A binder for this site on SarZ, an HTH-type transcriptional regulator from Pseudomonadota, must match a chemically mixed surface. Arginines, acidic side chains, hydroxyl groups and exposed loop backbone lie among small nonpolar patches, and any polar group that the binder covers needs a partner to replace the water it loses.

Target sequence: MSNDHLKLDKQLCFPLYAASNLLVKVYRPLLEPLGLTYSQYLVMLVLWERDSVSVGDLGHCLYLDSGTLTPLLKRMENSGFINRRRDSNDERRVLVSLTAKGSEIKELAVNIPNKLSEQLNISDISELRSEIQSLVQSLAKAT

Starting minibinder, 79 residues: HEEEEEEEERYELDEDLDKLLEDIQFMKQNLNDPEIFNFYARKFREEYKKAKKKYPKYREEIKEYEGLAEEAEREYARR

The two are predicted to dock like this:
């Protein structure tokens, strides 16, 4: 074999691709009872930590373009999870905040990380998370 | 029963609309790479047609996403 380092199981790209797709499938049965898609759940995670965030900052947090984030947020607003309003101090900014429904659903979601951890049976999930976070930051810096 | 079916359909629609946004996101990220841009534009078009057929009740809402993709295509053409 002239290039053993090109085998699929030697690549960084394939496990990231596979993990991303499989993770969405694992989350779906946990999120569907709450009415949240995976992308909407990521938005909610930001808002549950830090309410009243600009669309620009939210996109920065999630690595999403504001033009594609806006339709996602519009659907979430129509579903009653969030409100959007222009910043009274800067009309160029749109602020996203939780509704009462969005805030209350946090209590229903609180056990999702534990259920996921149990399902995956990973012995040191905090170390894995830290390594993946470091990779994300390295990739963001290189782009 | 019909309310539960409409909620399930809405959830499935939201998942498919998220996929359309992902395609548009990649189109906008690759305005300078015709091969990658056109791959995602074609993927968007295929998924868009499937969504319109699958969700006739929501065709007007789905059509709004075609407008977003067309805006990305116009930006691509300007380069």
């Amino acid at each position: 074999m002239s290039n053993d380092h090109l085998k699929l199981d030697k690549q960084l790209c394939f496990p990231l691709y596979a993990a991303s797709n499989l993770l969405v499938k694992v989350y779906r049965p946990l999120l569907e009872p709450l009415g949240l898609t995976y992308s909407q759940y990521l938005v909610m995670l930001v808002l549950w930590e830090r309410d009243s965030v600009s669309v620009g900052d939210l996109g920065h947090c999630l690595y999403l373009d504001s033009g594609t984030l806006t339709p996602l947020l519009k659907r979430m607003e129509n579903s009653g999870f969030i409100n959007r309003r222009r910043d009274s101090n800067d009309e160029r900014r749109v602020l996203v905040s939780l509704t009462a429904k969005g805030s209350e659903i946090k209590e229903l979601a609180v056990n999702i990380p534990n259920k996921l951890s149990e399902q995956l049976n990973i012995s040191d999930i905090s170390e894995l998370r830290s390594e993946i976070q470091s990779l994300v930051q390295s990739l963001a810096k290189a782009t | 029963h019909e309310e539960e079916e409409e909620e399930e359909e809405r959830y499935e629609l939201d998942e498919d609309l998220d996929k359309l946004l992902e395609d548009i996101q990649f189109m906008k990220q690759n305005l300078n790479d015709p091969e990658i841009f056109n791959f995602y534009a074609r993927k968007f078009r295929e998924e868009y047609k499937k969504a319109k057929k699958k969700y006739p009740k929501y065709r007007e809402e789905i059509k709004e996403y075609e407008g977003l993709a067309e805006e990305a295509e116009r930006e691509y053409a300007r380069r």

All structures here are predicted, and every effect on binding is computed from the modelled interface rather than measured. Each round applies mutations to the running best binder, initially the starting design, and is compared with it.

## Round 1: E12D, D18T, L68P

In binder helix 1, E12 grazes target R28, while D18 hydrogen-bonds to target T37 and forms a salt bridge with target R75. In helix 3, L68 rests on target P71. With all three mutated, predicted affinity falls sharply, and no reliable binding pose emerges. Lost charge at position 18 and a helix-breaking proline are both plausible causes.

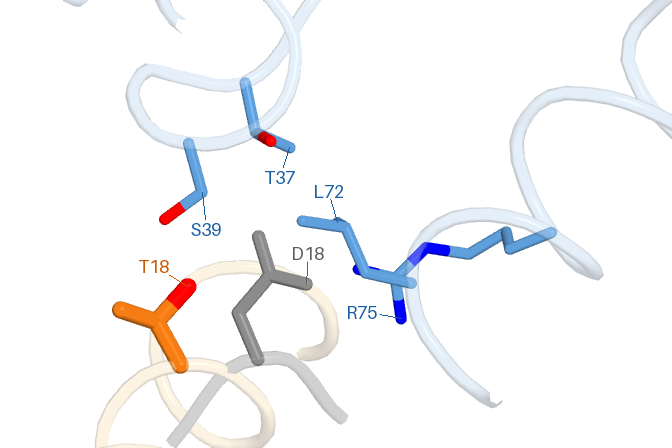
D18T near target T37, S39, L72 and R75, with the old side chain gray, the new one orange and target residues blue. In every panel, a dashed line is a polar contact in that particular model; the text counts only contacts that most of the models share.

## Round 2: D14V, L21N, Y65F

Binder D14 pairs with target R75, and L21, further along helix 1, lies against target T68, P71 and L72. From helix 3, Y65 touches target P71 and hydrogen-bonds to R75. Predicted affinity is far lower for the variant, whose placement is uncertain. The mutations probably deprive the arginine of polar partners while setting an amide on a largely nonpolar patch.

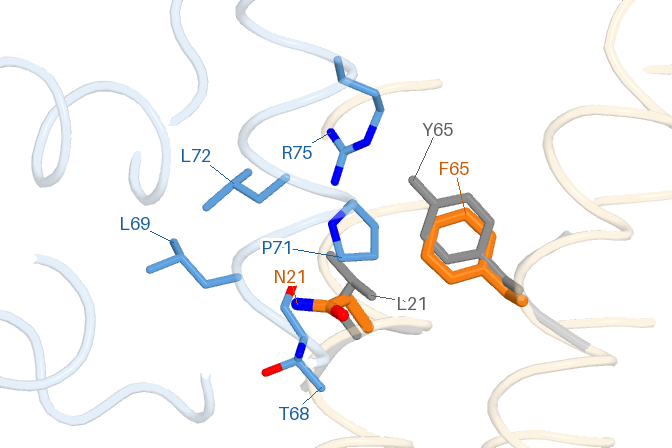
L21N and Y65F, overlaid on the earlier pose, with target T68, P71, L72 and R75.

## Round 3: D14Q, E15Y, L17D

Binder D14 and L17 both meet target R75, by charge and by packing respectively, while E15 bridges to target R28 and leans on T37. Replacing them brings a large fall in predicted affinity. No dependable complex is available to inspect, but neutralizing acids that face the target's arginines is a likely cost.

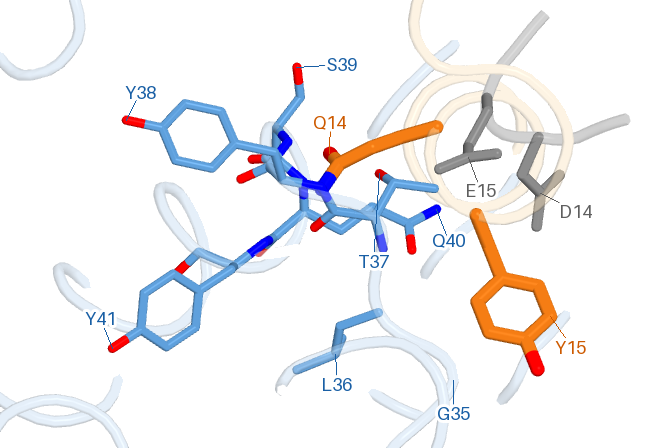
D14Q and E15Y, superposed on the earlier pose, beside target residues G35 through Y41.

## Round 4: Y11K, D14Y, E15D

Binder Y11 spreads across target R28, E32, G35, L36 and T37 and hydrogen-bonds to the L36 backbone. It changes together with the arginine-pairing acids D14 and E15. Predicted affinity falls steeply, leaving no trustworthy pose. Lysine presumably cannot reproduce the broad face of the ring, although either accompanying mutation could also be responsible.

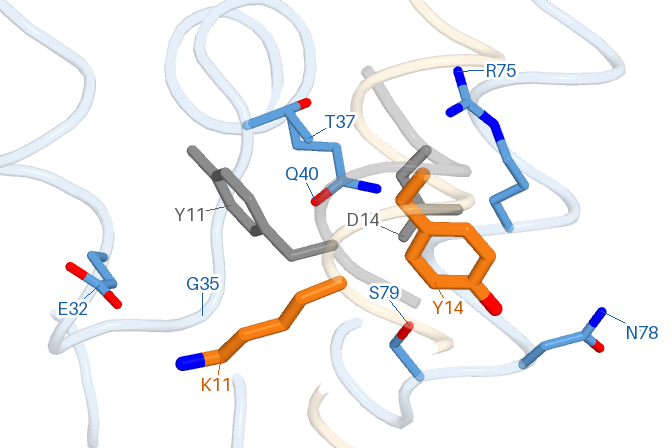
Y11K and D14Y with target E32, G35, T37, Q40 and R75.

## Round 5: D14Y, I24L, Y65Q

This round alters binder D14 and Y65, polar partners of target R75, and I24, which contacts target T68. Predicted affinity is much lower. Binder Y14 now lies against the arginine without a salt bridge, L24 keeps the threonine contact, and Q65 scarcely reaches target P71 or R75. Poorer coordination of the arginine seems the likeliest explanation.

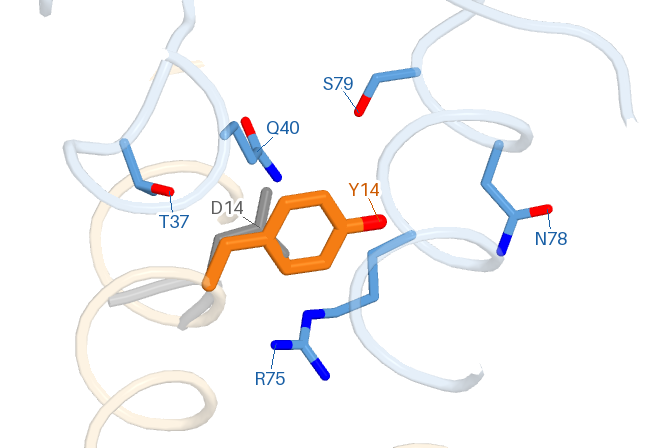
D14Y among target T37, Q40, R75, N78 and S79.

## Round 6: E15D

Binder E15, which packs against target R28 and T37 and pairs with the arginine, is shortened by a methylene group. Predicted affinity falls. D15 retains the salt bridge but loses the packing, and binder K19 now sits near the like charge of target R28. Glutamate therefore appears to contribute through its length, which charge alone does not replace.

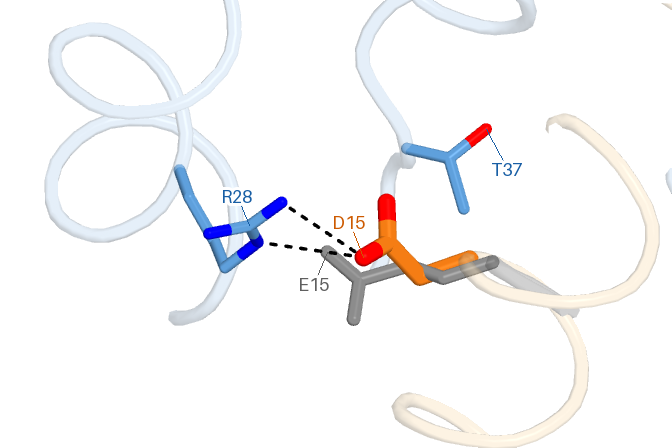
E15D beside target R28 and T37.

## Round 7: Y65F

The ring of binder Y65 rests on target P71, and its hydroxyl hydrogen-bonds to target R75. When only that hydroxyl is removed, predicted affinity falls sharply. F65 still covers the proline, which points to the hydrogen bond as the important loss. This mutation alone might have sufficed for the outcome of round 2.

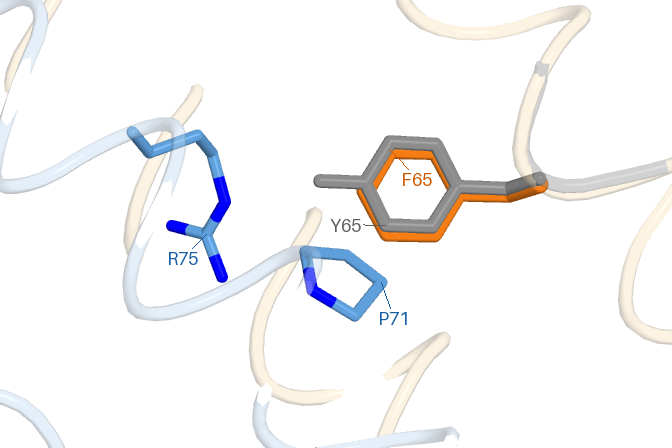
Y65F with target P71 and R75.

## Round 8: E64Y

In binder helix 3, E64 forms a salt bridge with target K74. With tyrosine in its place, predicted affinity is essentially unchanged, and the starting design remains the running best. Y64 settles against target P71, so new packing may roughly repay the lost charge pair, or neither contact may matter much.

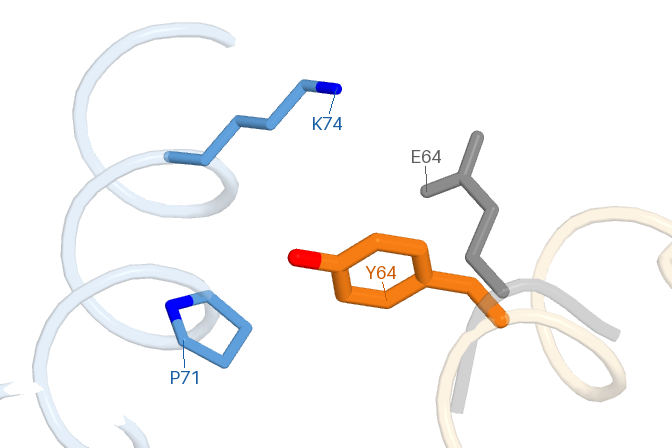
E64Y near target P71 and K74.

## Round 9: E22L, K28R, E35A

Binder K28, late in helix 1, lies against target D65 and pairs with its charge. Neither E22 in the same helix nor E35 in helix 2 has a persistent target contact. Predicted affinity rises, and all three mutations enter the running best.

Binder R28 keeps the salt bridge, packs against target G67 and hydrogen-bonds to target T68. L22 brushes target L64, while A35 stays clear of the interface. Binder Q25 gains a hydrogen bond to the backbone of target Y63, whereas binder I24 and E64 lose their contacts with target T68 and K74. The ability of a guanidinium group to engage neighboring acceptors offers a reasonable explanation, but its share cannot be separated from the removal of the two acids.

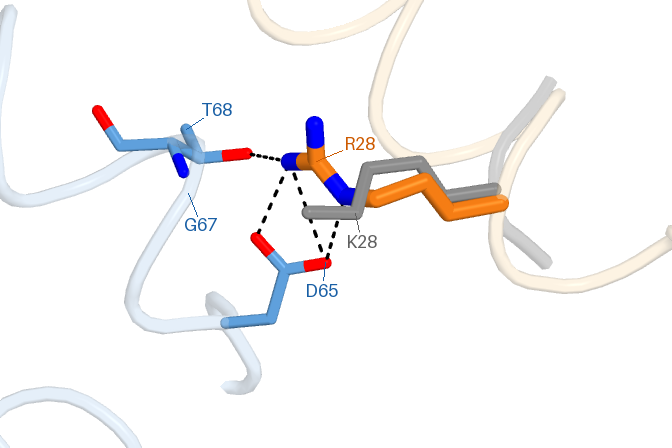
K28R with target D65, G67 and T68.

## Round 10: L21Y

Binder L21, now seated on target P71 and L72, becomes a larger aromatic residue. Predicted affinity is far lower, and the binder has no well-defined placement. The space over this nonpolar patch probably accommodates leucine but not a long, rigid ring with a polar tip.

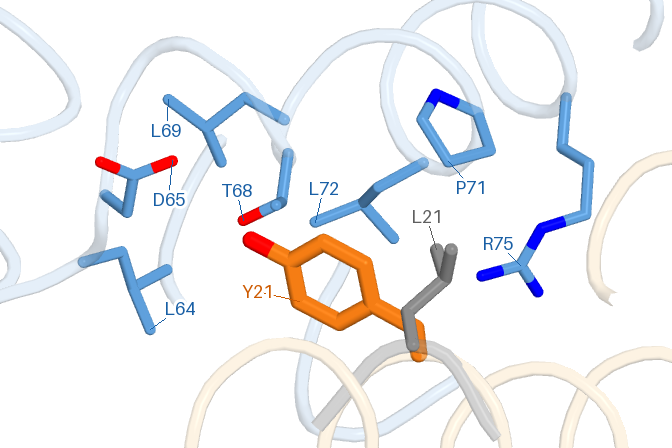
L21Y amid target L64, D65, T68, P71, L72 and R75.

## Round 11: Y11K, D14N, Q25F

Binder Q25 hydrogen-bonds to target T68 and the backbone of Y63 and D65, and packs against L64 and D65. It is mutated along with Y11, which covers the loop around target L36, and D14, which pairs with target R75. A steep fall in predicted affinity follows, with no credible pose. Phenylalanine cannot supply the amide's hydrogen bonds, but the lost ring and lost charge may matter as much.

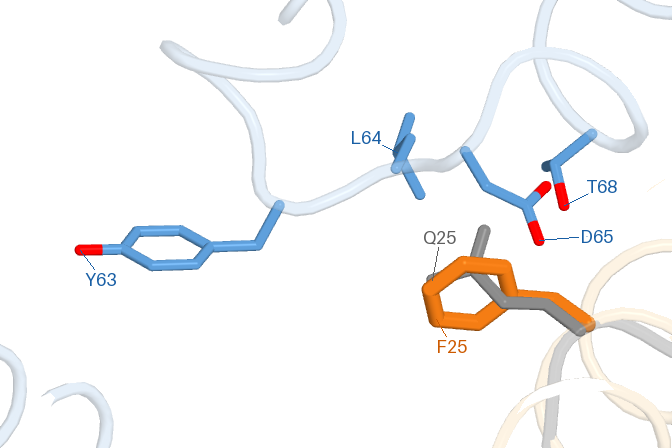
Q25F, placed on the earlier pose, with target Y63, L64, D65 and T68.

## Round 12: D14L, L17F, E61R

All three binder positions surround target R75: D14 pairs with it, L17 lies alongside it, and E61 in helix 3 makes glancing contact. Predicted affinity falls by a wide margin, and the bound arrangement is unresolved. Removing acids and adding a positive charge plausibly makes this region inhospitable to an arginine.

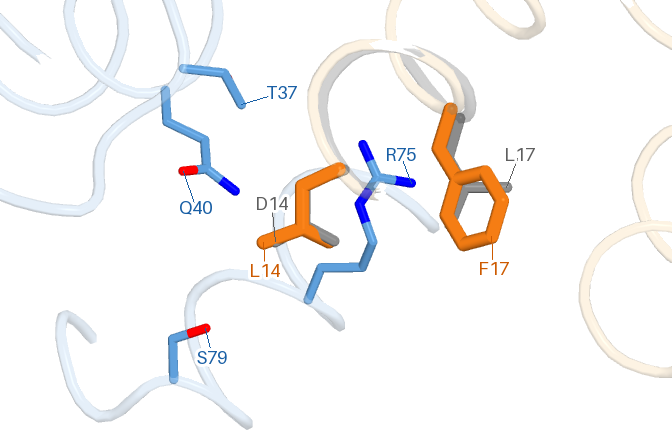
D14L and L17F near target T37, Q40, R75 and S79.

## Round 13: R10T, D14E, E15W

In helix 1, binder R10 sits near the like charge of target R75, D14 pairs with that arginine, and E15 pairs with target R28. Predicted affinity is lower after these mutations.

T10 has no lasting contact, E14 keeps the salt bridge and hydrogen-bonds to target Q40, and W15 spreads over target V24, R28, L31, T37 and Y38. Binder D18 gains contacts with target T37 and S39 but gives up its salt bridge to R75. Binder Y11 also loses target T37, and binder R28 loses target G67. The tryptophan's added surface apparently fails to offset the lost charge pairs and packing.

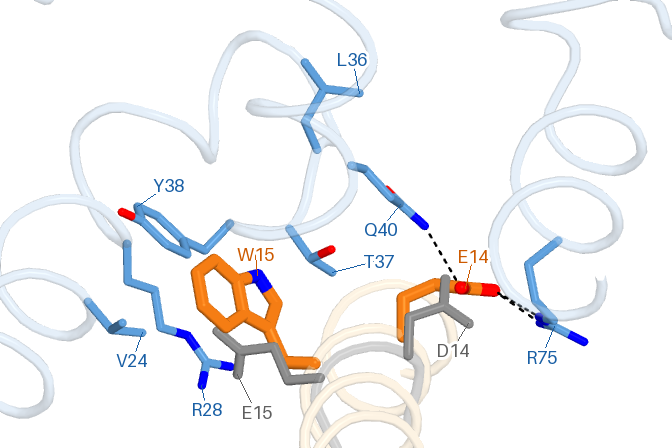
E15W and D14E with target V24, R28, T37, Y38, Q40 and R75.

## Round 14: D18E, Q25R, E61Y

Binder D18 links target T37 and R75, Q25 bonds to the target loop from Y63 to D65, and E61 skims target R75. With each enlarged, predicted affinity is much lower, and no convincing pose is found. The longer side chains at 18 and 25 may overshoot their hydrogen-bond partners, though neither mutation is tested alone.

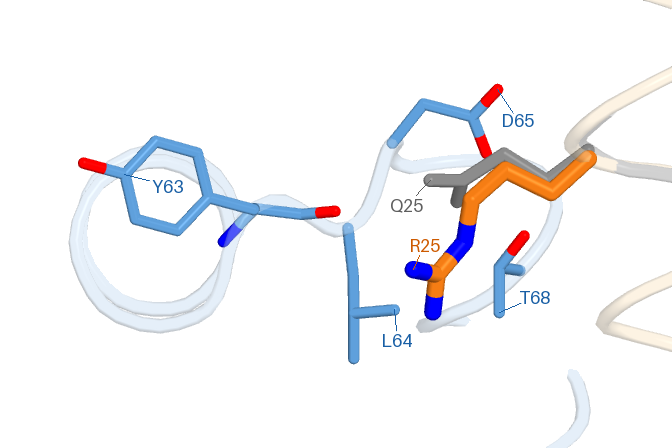
Q25R, overlaid on the earlier pose, beside target Y63, L64, D65 and T68.

## Round 15: F26Q

Binder F26 lies in helix 1 and makes no sustained contact with the target. With glutamine here, predicted affinity is higher, and the mutation joins the running best. Q26 makes no sustained contact either, so the interface contacts do not explain the gain. A polar, helix-compatible residue may simply suit this part of the binder better.

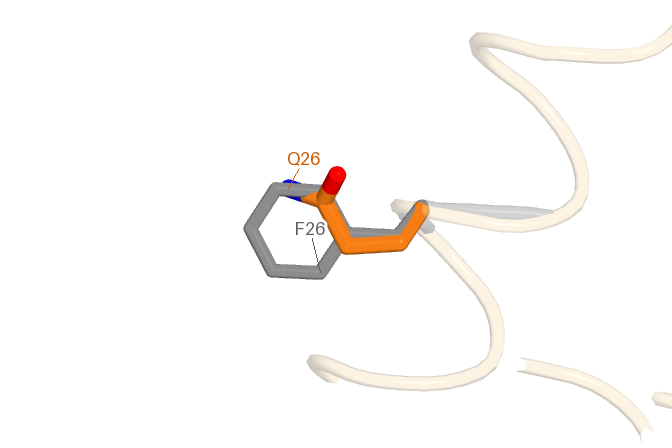
F26Q on the binder, with no target residue near enough to be drawn.

## Round 16: E8R, D14I, L21K

Binder E8, early in helix 1, is off the interface, whereas D14 pairs with target R75 and L21 covers target P71 and L72. Predicted affinity falls sharply, and the complex cannot be modelled with confidence. Lysine would bring charge onto a nonpolar patch near the arginine just as an acidic partner is withdrawn, and both changes are probably unfavorable.

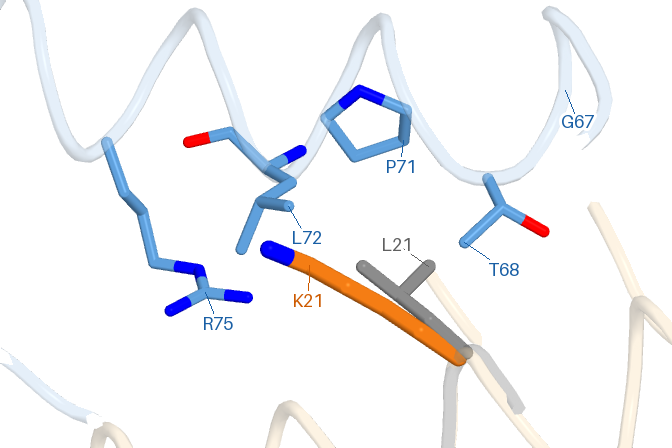
L21K, superposed on the earlier pose, with target G67, T68, P71, L72 and R75.

## Round 17: D14E

Binder D14 holds target R75 through a salt bridge and a backbone hydrogen bond. Lengthening it leaves predicted affinity about the same, and the running best keeps aspartate. E14 preserves the salt bridge and trades the backbone bond for a hydrogen bond to target Q40. Either acid seems acceptable, which suggests that the fall in round 13 involves the other mutations.

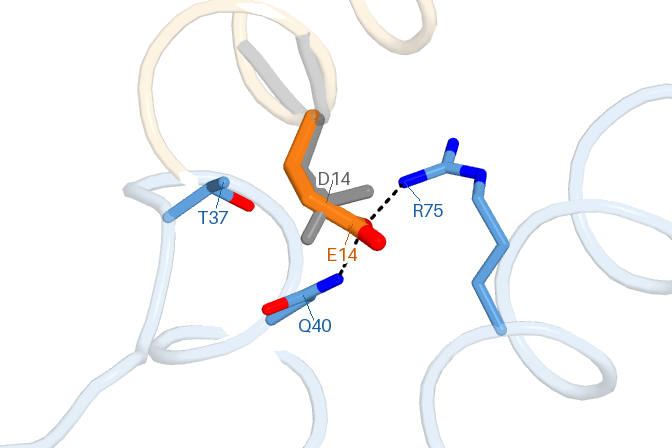
D14E with target T37, Q40 and R75.

## Round 18: E3P, D14E, K49R

The same change to the partner of target R75 is combined with mutations at binder E3 in helix 1 and K49 in helix 2, both off the interface. Predicted affinity holds roughly steady, and nothing is carried forward. E14 again bonds to target Q40 and pairs with R75, now also packing against it. P3 and R49 do not engage the target, which may be why they are tolerated.

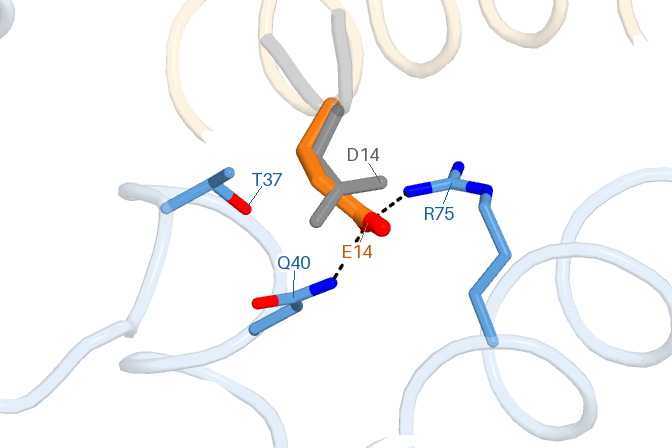
D14E in this variant, beside target T37, Q40 and R75.

## Round 19: Y11H, E12W, R28T

Binder Y11 covers target R28, E32 and the loop from G35 to T37, while E12 lightly touches target R28. The binder's own R28 engages target D65, G67 and T68. Predicted affinity is far lower with the three replaced.

H11 retains only target E32, which W12 merely brushes. Binder T28 hydrogen-bonds to target D65 without a charge pair, and Q25 gains packing against target T68. Contacts thin at both ends of the binding helix, and either loss could account for the result.

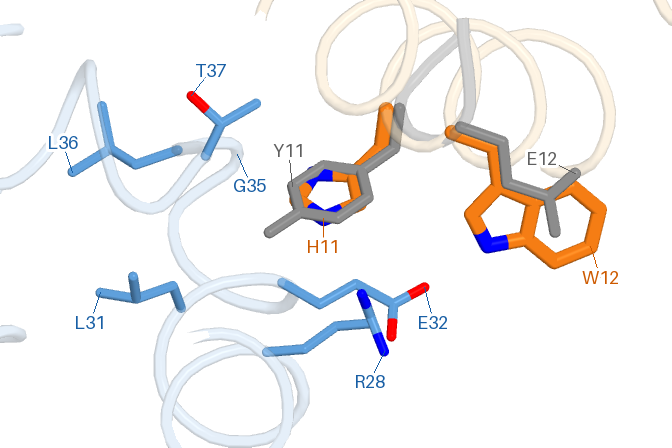
Y11H and E12W with target R28, L31, E32, G35, L36 and T37.

## The final design and the preferences of the site

The best design overall is that of round 15, carrying E22L, F26Q, K28R and E35A. Its predicted affinity is far higher than that of the starting design, and its interface is modelled with confidence.

Final sequence: HEEEEEEEERYELDEDLDKLLLDIQQMRQNLNDPAIFNFYARKFREEYKKAKKKYPKYREEIKEYEGLAEEAEREYARR

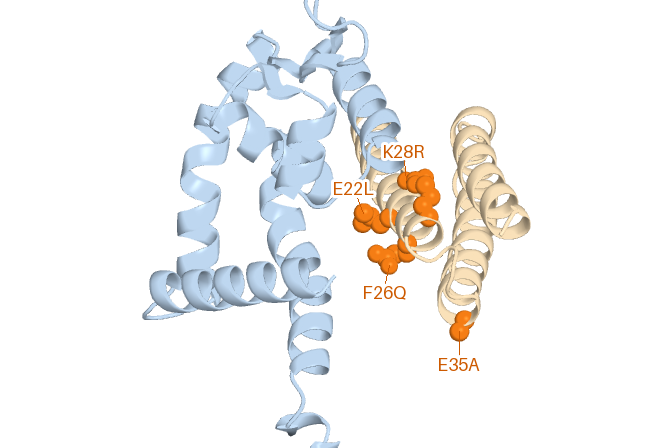
The whole final complex, with the target pale blue, the binder pale orange and side chains that differ from the start shown as orange spheres.

The predictions favor a binder that surrounds target R75 with complementary groups: acids at positions 14 and 18, leucine at 17, and the hydroxyl of Y65. Position 14 accepts either acid, whereas position 15, facing target R28, prefers glutamate to aspartate. Leucine at 21 suits the patch formed by target P71 and L72. At one end of helix 1, Y11 covers the loop around target L36, and at the other, binder Q25 and R28 supply polar partners for the region around target D65 and T68. Single mutations support the preferences at 14, 15, 21 and 65, while the others rest on modelled contacts and combined mutations.

The predictions disfavor removing the Y65 hydroxyl, shortening E15 or placing tyrosine at 21, and every combination that takes the charge from position 14 has much lower predicted affinity. They favor keeping these interface residues intact, and leave room for change late in helix 1 and at positions such as 26 that lie outside the contact surface.